The surface this nanobody covers is made mostly of loops, with the end of a helix and a little strand beside them. It is rich in acidic side chains, interspersed with a few basic and hydrophobic ones. It belongs to a winged helix-turn-helix domain-containing protein from Lawsonella.

Target sequence: MGELLARVRAALRRAGLEQPAETVVETEDGRVQFDVARQVVTCEGERVHLTPHELAMVMFLVRHRGRLVTKKELLRAVWGENYTKENNHLRVYIKQIREKLEVEPSQPQYFVTELGAGYRFVL

Starting nanobody: EVQLVESGGGLVQPGGSLRLSCAASGGSISTYTIGWFRQAPGKEREFVAAIRVKSGITAYADSVKGRFTISADNSKNTAYLQMNSLKPEDTAVYYCAKRRRGDGRDWGQGTLVTVSS

Folding the sequences together gives this model.
Amino acid sequence: MGELLARVRAALRRAGLEQPAETVVETEDGRVQFDVARQVVTCEGERVHLTPHELAMVMFLVRHRGRLVTKKELLRAVWGENYTKENNHLRVYIKQIREKLEVEPSQPQYFVTELGAGYRFVL
Amino acid sequence: EVQLVESGGGLVQPGGSLRLSCAASGGSISTYTIGWFRQAPGKEREFVAAIRVKSGITAYADSVKGRFTISADNSKNTAYLQMNSLKPEDTAVYYCAKRRRGDGRDWGQGTLVTVSS
């Protein structure tokens, strides 16, 4: 659990993408804050509980904001080299993330599906 | 348990306006997201607009952006859908619904809107 988060942080640090004091990403509408350093997600002033896999997935997508993240990239980022080929796991996690963070989960604004390819986080 | 009752539907000419109300009883709407959905004959129910009551943050379907406005009045425990520049394709039964983060959706009974020339 902590090992996964440490791995993500190390990868971000090596890429020069992590800034400890200013690693809070906020949606354009101001509704959701993703604090990468503390691994905390806040929505409308309240901390949102995400399971460890949901949190890892969210933080990876947020770090690559605006970019298509393929299903394979996402699986590897969250489960490492031992991931399964089971794509249904991703759909379930994305659905749960949307139910927790989107204003309307059936019309996602932040965690968008790119059909046949993967997912994109949009501010 | 919070219960929802829609009102304000009716017959209107193209280009006209209607205001739908979603009145709640049995508890406050302040912790909910209130949404409007619609179902035209022979079609699936589709999302129209939603408001996160506590924050006032909204979401709209592309087909209604710029024409419809969702709002909430906590003092009246009611959400509203202001529908302007109505088109025949807006004809549908309109349902309001409530949900909390991570929960399923609970529906009202619907109000009919007919836009006819």
């Amino acid at each position: 659990m902590g090992e996964l988060l440490a791995r993500v942080r190390a990868a971000l640090r090596r890429a020069g993408l992590e800034q400890p004091a200013e690693t809070v990403v906020e949606t354009e509408d101001g509704r959701v804050q993703f604090d990468v350093a503390r691994q905390v997600v806040t929505c409308e002033g309240e901390r949102v509980h995400l399971t460890p896999h949901e949190l890892a997935m969210v933080m990876f997508l947020v770090r690559h904001r605006g970019r298509l993240v393929t299903k394979k990239e996402l699986l590897r980022a969250v489960w490492g080299e031992n991931y399964t080929k089971e794509n249904n796991h991703l759909r379930v996690y994305i659905k749960q993330i949307r139910e927790k963070l989107e204003v309307e989960p059936s019309q996602p604004q932040y965690f968008v599906t790119e059909l046949g390819a993967g997912y994109r986080f949009v501010l | 348990e919070v219960q929802l009752v829609e009102s304000g539907g009716g017959l209107v000419q193209p280009g006209g306006s209607l205001r739908l109300s979603c009145a709640a009883s049995g508890g406050s709407i302040s912790t909910y997201t209130i949404g409007w959905f619609r179902q035209a004959p022979g079609k699936e129910r589709e999302f129209v607009a939603a408001i996160r009551v506590k924050s006032g943050i909204t979401a709209y379907a592309d087909s209604v952006k710029g024409r419809f406005t969702i709002s909430a009045d906590n003092s009246k425990n009611t959400a509203y859908l202001q529908m302007n520049s109505l088109k025949p394709e807006d004809t549908a039964v309109y349902y309001c619904a409530k949900r909390r983060r991570g929960d399923g959706r609970d529906w009202g009974q619907g109000t009919l809107v007919t836009v006819s020339s």

All structures here are computed, and every verdict on binding comes from a prediction about the interface, not a measurement. Residues are numbered sequentially along each chain, without an antibody numbering scheme. Substitutions are always in the binder, and each design is made from and compared with the working design, the best so far.

Design 1 carries p.Arg52Tyr in CDR2. The arginine packs against target Glu44 and forms a salt bridge with it, but also lies near target Arg31. The modelled interface improves, and this becomes the working design. Tyrosine keeps the packing on Glu44, while binder Arg101 replaces Lys54 as the salt-bridge partner of target Glu46. Relief of the repulsion from Arg31 probably outweighs the lost attraction to Glu44.

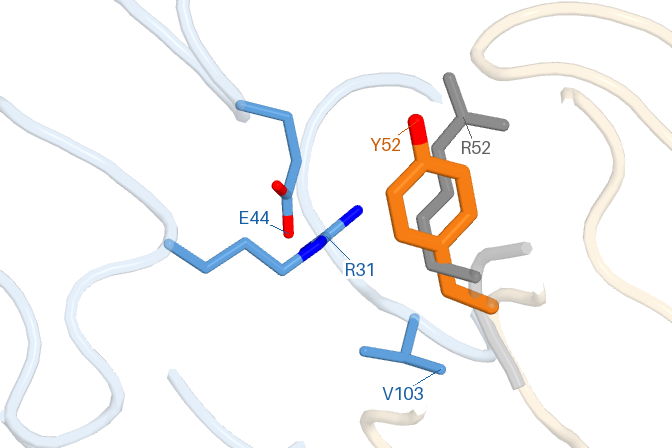
The p.Arg52Tyr site with target Arg31, Glu44 and Val103, showing the old side chain in gray, the new one in orange and target residues in blue. The close-ups each come from a single predicted structure, whose polar contacts are dashed; the description keeps to bonds found in a majority of the models.

Design 2 tests p.Gly102Ala in CDR3, where glycine makes a backbone-to-backbone hydrogen bond with target Glu99. The modelled interface holds about level, and glycine stays. Alanine has no steady contact, but binder Thr33 gains hydrogen bonds to target Arg31 and Glu44, which may offset the loss.

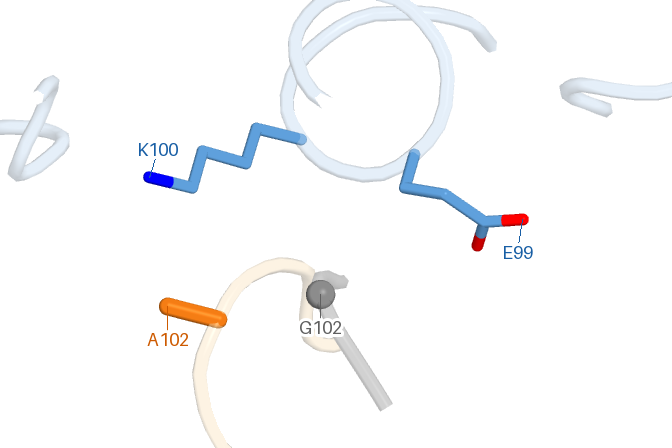
The p.Gly102Ala site with target Glu99 and Lys100.

In design 3, p.Arg105Tyr replaces a CDR3 arginine that forms a salt bridge with target Glu104. The modelled interface deteriorates, so the substitution is dropped. Tyrosine still hydrogen-bonds to Glu104, but a neutral donor seems a poor substitute for a positive charge.

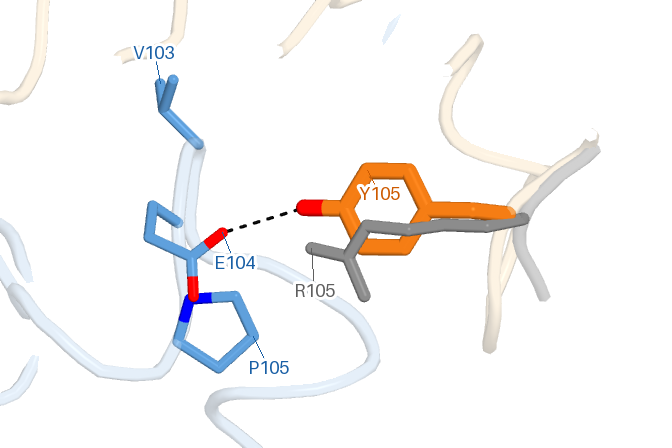
The p.Arg105Tyr site with target Val103, Glu104 and Pro105, the old binder laid onto the new pose.

Design 4 introduces p.Ile57Thr at a CDR2 residue that packs against target Asp29, Arg31 and Val103. A large improvement in the modelled interface follows, making this the working design. Threonine only grazes target Asp29 and Gln109, but the pose shifts and binder Thr33 hydrogen-bonds to target Arg31 and Glu44. The benefit may lie in the new seating, although similar bonds bring no net gain in design 2.

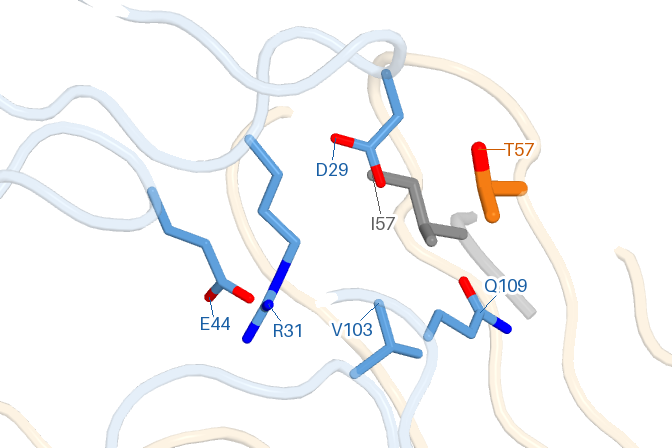
The p.Ile57Thr site with target Asp29, Arg31, Glu44, Val103 and Gln109.

Design 5 reverses a CDR3 charge with p.Arg99Asp. The arginine hydrogen-bonds to the backbone of target Lys100 and sits near the like charge of target Arg31. The modelled interface deteriorates sharply, and arginine is retained. Aspartate just brushes target Val103. It is short, cannot donate a hydrogen bond to a backbone carbonyl, and is probably repelled by this acidic surface.

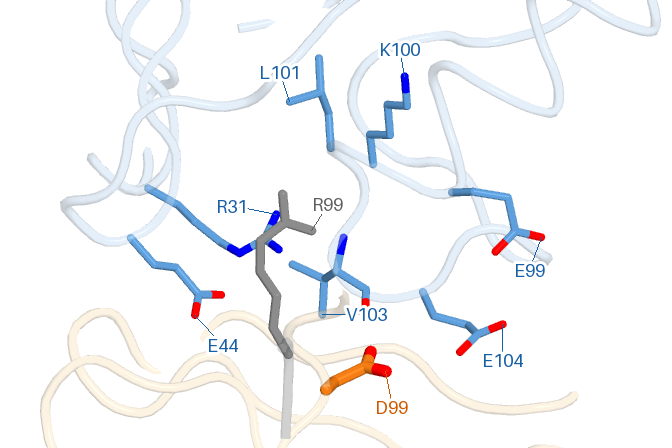
The p.Arg99Asp site with target Arg31, Glu99, Lys100, Val103 and Glu104.

With p.Arg105Thr, design 6 returns to the arginine paired with target Glu104. Here the modelled interface deteriorates, leaving the working design unchanged. Threonine makes no lasting contact. Binder Arg99 takes up a salt bridge with Glu104, but this apparently does not make up for the charge and reach lost at position 105.

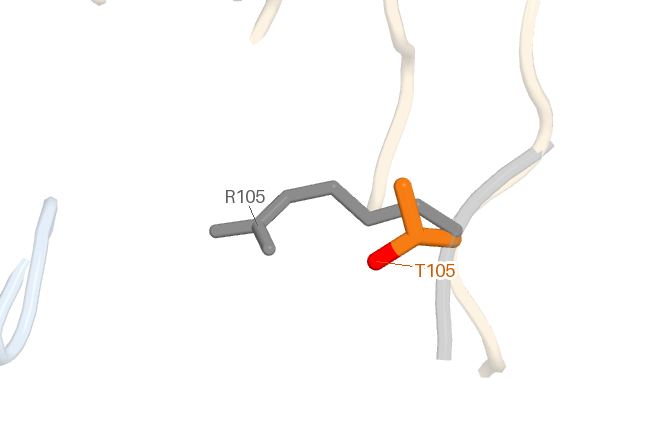
The p.Arg105Thr site, the old binder laid onto the new pose, with no target residue close enough to draw.

Design 7 combines p.Thr33Gly, p.Tyr52Asn and p.Ser55Phe. Thr33 in CDR1 hydrogen-bonds to target Arg31 and Glu44, Tyr52 packs on the same pair, and Ser55 in CDR2 rests on target Asp29. The modelled interface deteriorates greatly, and all three are discarded. Glycine loses contact, asparagine hydrogen-bonds to Glu44, and phenylalanine lies against target Gly30, Arg31 and Glu44. Losing the threonine's bonds may matter, but the effects cannot be separated.

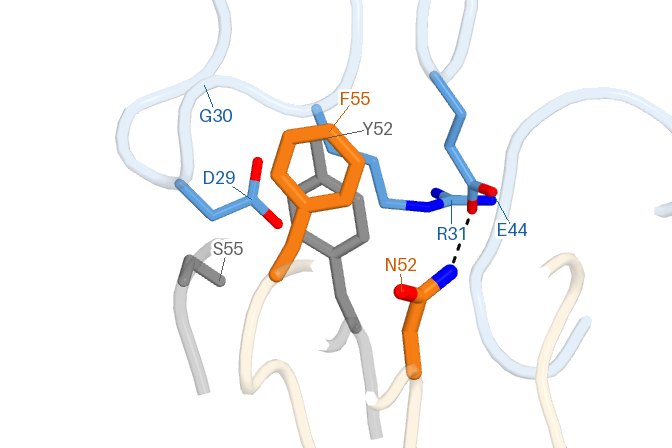
The p.Tyr52Asn and p.Ser55Phe sites with target Asp29, Gly30, Arg31 and Glu44.

Design 8 pairs p.Ala50Tyr in CDR2 with p.Arg101Lys in CDR3. The alanine hardly reaches target Val103, while the arginine packs on target Glu46 and forms a salt bridge with it. Together they make the modelled interface deteriorate, and neither is kept. Tyrosine packs on Val103 and hydrogen-bonds to target Gln109, but lysine only skims Glu46. The lost salt bridge, or crowding by the ring, could be responsible.

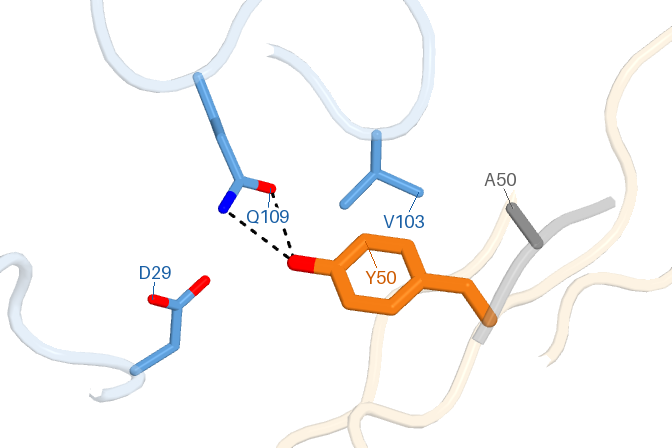
The p.Ala50Tyr site with target Asp29, Val103 and Gln109.

Design 9 brings together p.Thr31Arg, p.Thr33Gln and p.Tyr52Asn. Binder Thr31 in CDR1 grazes target Glu44, while Thr33 hydrogen-bonds to, and Tyr52 packs on, target Arg31 and Glu44. The modelled interface deteriorates, and the set is left behind. In a shifted pose, the new arginine finds no steady partner, glutamine bonds to the backbone of target Val103, and asparagine bonds to Glu44. These contacts may be worth less than the network they replace.

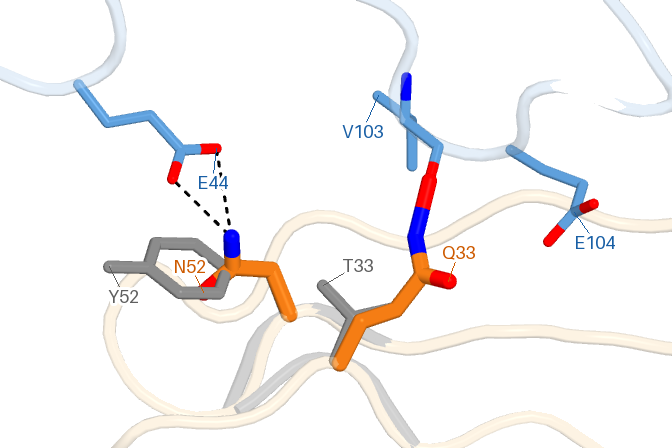
The p.Thr33Gln and p.Tyr52Asn sites with target Glu44, Val103 and Glu104, the old binder laid onto the new pose.

Design 10 alters CDR2 with p.Ser55Leu, p.Thr57Ile and p.Ala59Val. Ser55 rests on target Asp29, Thr57 grazes Asp29 and Gln109, and Ala59 lightly touches target Glu104, Gln107 and Gln109. The modelled interface improves, and all three enter the working design. Valine packs on target Val103, Gln107 and Gln109, isoleucine packs on target Asp29 and Arg31, and leucine brushes that pair. Added packing plausibly outweighs the hydrogen bonds that binder Thr33 loses. Since this undoes the substitution of design 4, the best residue at position 57 may depend on its neighbours.

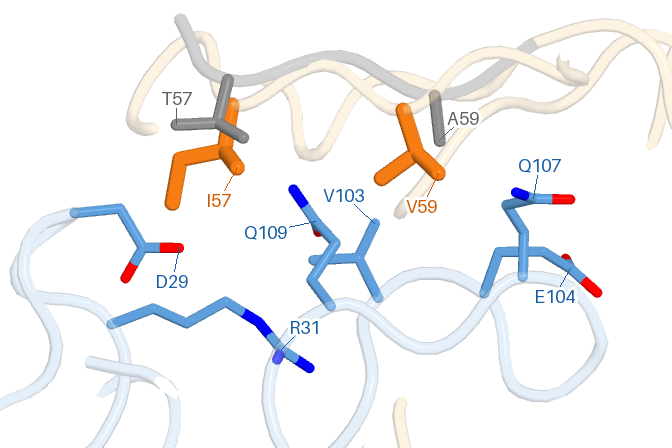
The p.Ala59Val and p.Thr57Ile sites with target Asp29, Arg31, Val103, Glu104, Gln107 and Gln109.

Design 11 tests p.Thr33Met, at a threonine now only lightly touching target Glu44 and Val103. The result is a deterioration of the modelled interface, so threonine stays. Methionine packs on Val103, and binder Tyr52 gains packing too. The contacts do not explain this outcome.

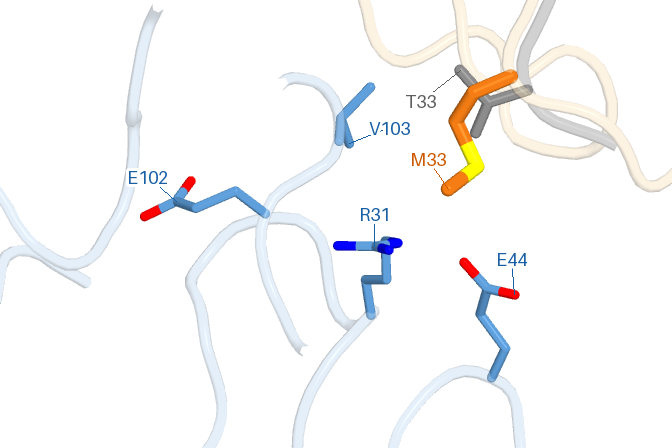
The p.Thr33Met site with target Arg31, Glu44, Glu102 and Val103.

Design 12 carries p.Ala50Gln, p.Val59Leu and p.Arg101Ser. Ala50 has no steady contact, and Val59 packs on target Val103, Gln107 and Gln109. Arg101 lies against target Cys43, Val48 and Lys100 and forms a salt bridge with target Glu46. The modelled interface deteriorates severely, and the design is set aside. No reliable pose emerges, so new contacts cannot be read. Serine lacks the arginine's reach and charge, though either other substitution could contribute.

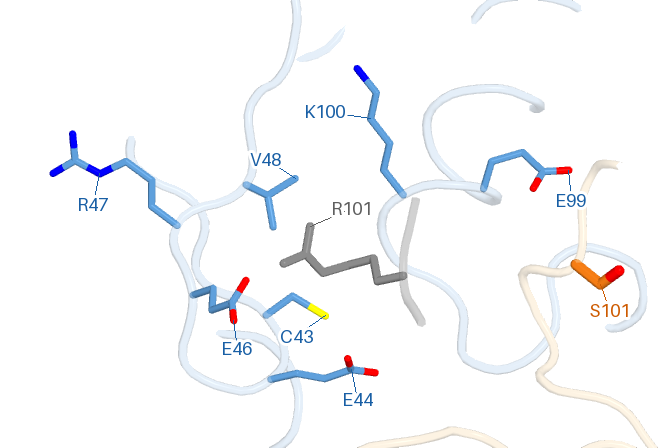
The p.Arg101Ser site with target Cys43, Glu46, Val48 and Lys100, the variant laid onto the earlier design's pose.

In design 13, p.Tyr52Ser accompanies p.Arg105Lys. The tyrosine packs on target Glu44, and the arginine pairs with target Glu104. With these two the modelled interface improves, giving a new working design. Serine hydrogen-bonds to Glu44, and lysine preserves the salt bridge. Binder Lys54 and Leu55 also engage Glu44, and binder Thr33 packs on target Val103. Removing the ring may let CDR2 settle closer, though neither substitution is tested alone.

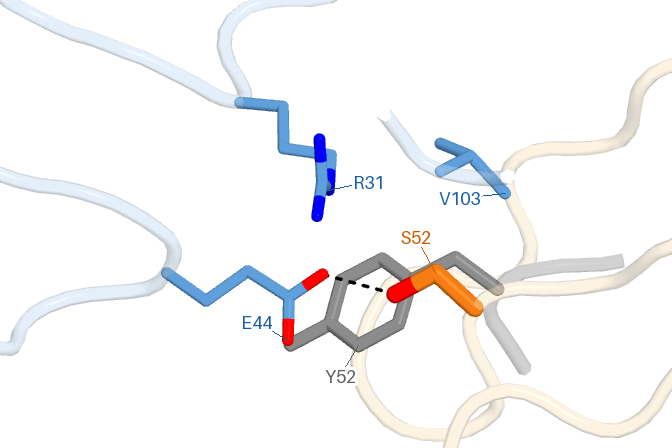
The p.Tyr52Ser site with target Arg31, Glu44 and Val103.

Design 14 combines p.Thr33Gln, p.Leu55Tyr and p.Val59Ala. Thr33 packs on target Val103, Leu55 on target Arg31 and Glu44, and Val59 on target Val103, Gln107 and Gln109. The modelled interface deteriorates markedly, and none is adopted. Glutamine still meets Val103, but tyrosine packs only on Glu44 and alanine scarcely reaches Gln109. Thinner packing at positions 55 and 59 is a plausible cause.

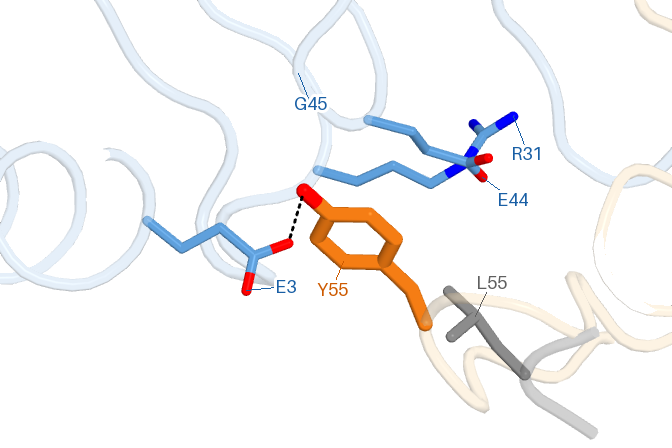
The p.Leu55Tyr site with target Glu3, Arg31, Glu44 and Gly45.

Design 15 contains p.Ala50Lys, p.Ile57Arg and p.Arg99Phe. Ala50 grazes target Val103 and Glu104, and Ile57 packs on target Asp29 and Arg31. Binder Arg99 hydrogen-bonds to the backbone of target Glu99, Glu102 and Val103 and rests on target Pro105. A steep deterioration of the modelled interface rules the set out. The complex cannot be placed with confidence. Phenylalanine cannot supply those hydrogen bonds, and arginine at position 57 might be repelled by target Arg31.

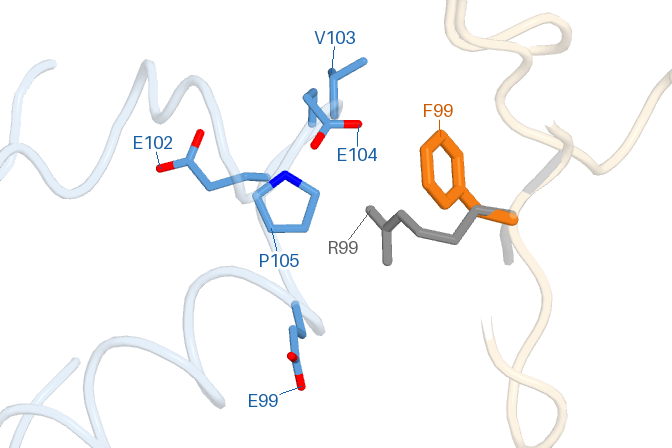
The p.Arg99Phe site with target Glu99, Glu102, Val103, Glu104 and Pro105, the variant laid onto the earlier design's pose.

Design 16 changes adjacent residues through p.Arg101Ala and p.Gly102Lys. Arg101 packs on target Cys43 and Lys100 and forms salt bridges with target Glu44 and Glu46, while Gly102 bonds to the backbone of target Glu99. The modelled interface deteriorates, and the working design stands. Neither new residue holds a contact, and binder Lys105 loses its salt bridge to target Glu104. Moving a positive charge one place along the loop apparently does not preserve its role.

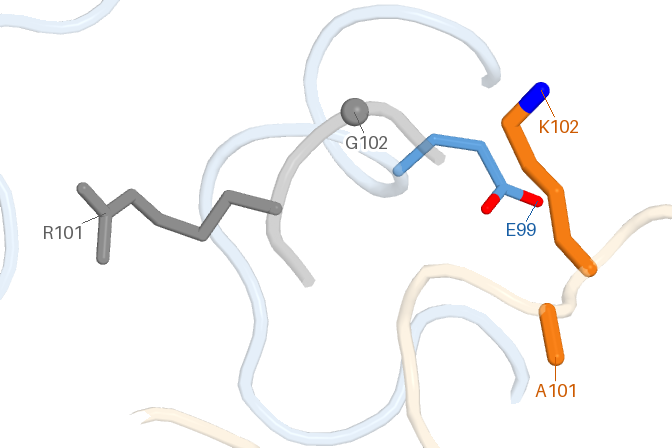
The p.Arg101Ala and p.Gly102Lys sites with target Glu99, the old binder laid onto the new pose.

Design 17 carries p.Leu55Trp, p.Arg99Tyr and p.Gly102Met. Leu55 packs on target Arg31 and Glu44. Binder Arg99 bonds to the backbone of target Glu99, Glu102 and Val103, and Gly102 to that of Glu99. Once more the modelled interface deteriorates, and the substitutions are dropped. Tryptophan keeps the leucine's partners, tyrosine hydrogen-bonds to target Glu104, and methionine packs on target Glu99 and Lys100. These contacts probably fail to replace the bonds to the target's backbone.

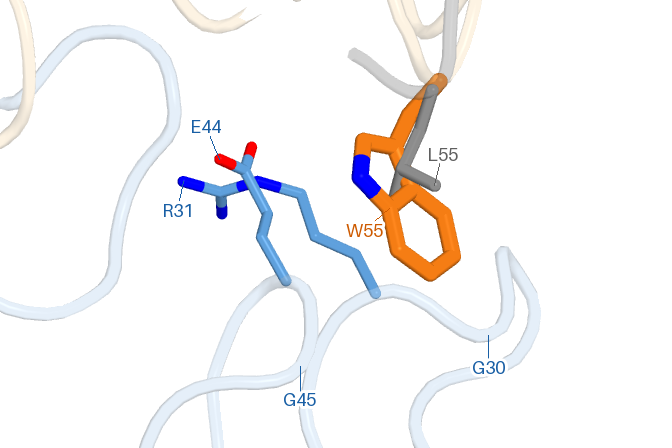
The p.Leu55Trp site with target Gly30, Arg31, Glu44 and Gly45.

The best design overall is design 13, whose modelled interface is confidently placed and greatly improved over the start. Its net substitutions are p.Arg52Ser, p.Ser55Leu, p.Ala59Val and p.Arg105Lys.

Its sequence: EVQLVESGGGLVQPGGSLRLSCAASGGSISTYTIGWFRQAPGKEREFVAAISVKLGITVYADSVKGRFTISADNSKNTAYLQMNSLKPEDTAVYYCAKRRRGDGKDWGQGTLVTVSS

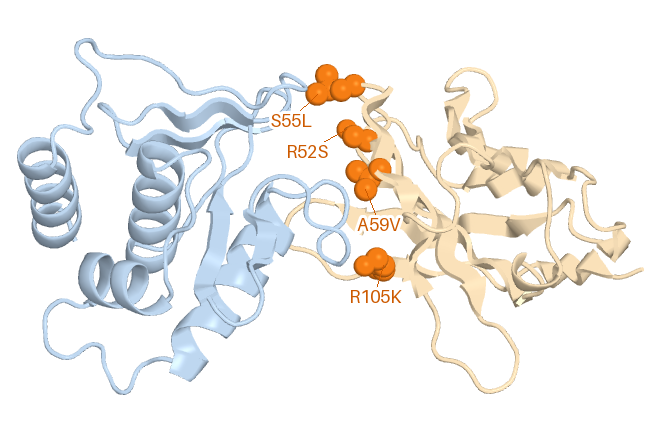
The whole final complex, with the target in pale blue, the binder in pale orange and side chains that differ from the start as orange spheres.

Against this target, the predictions favor long, positive side chains in CDR3. Binder Arg99 bonds to the backbone of target Glu99, Glu102 and Val103, binder Arg101 pairs with target Glu44 and Glu46, and lysine or arginine at position 105 pairs with target Glu104. The evidence is clearest at positions 99 and 105, where single substitutions test it. Binder Gly102 adds a backbone bond, though alanine is tolerated.

In CDR2, the predictions favor a neutral residue at position 52, with serine bonding to target Glu44 in the best design. They also favor, as a group, the aliphatic Leu55, Ile57 and Val59, which cover target Asp29, Arg31, Glu44, Val103, Gln107 and Gln109. Binder Thr33 rests on Val103, and framework Phe37 and Phe47 pack on target Glu104.

The predictions argue against an acid at binder position 99, an uncharged residue at 105, arginine at 52 beside target Arg31, and methionine at 33. Larger residues at 50, aromatic rings at 55 and replacements of Arg101 also accompany poorer modelled interfaces, but these appear only in combinations and so are less certain things to avoid.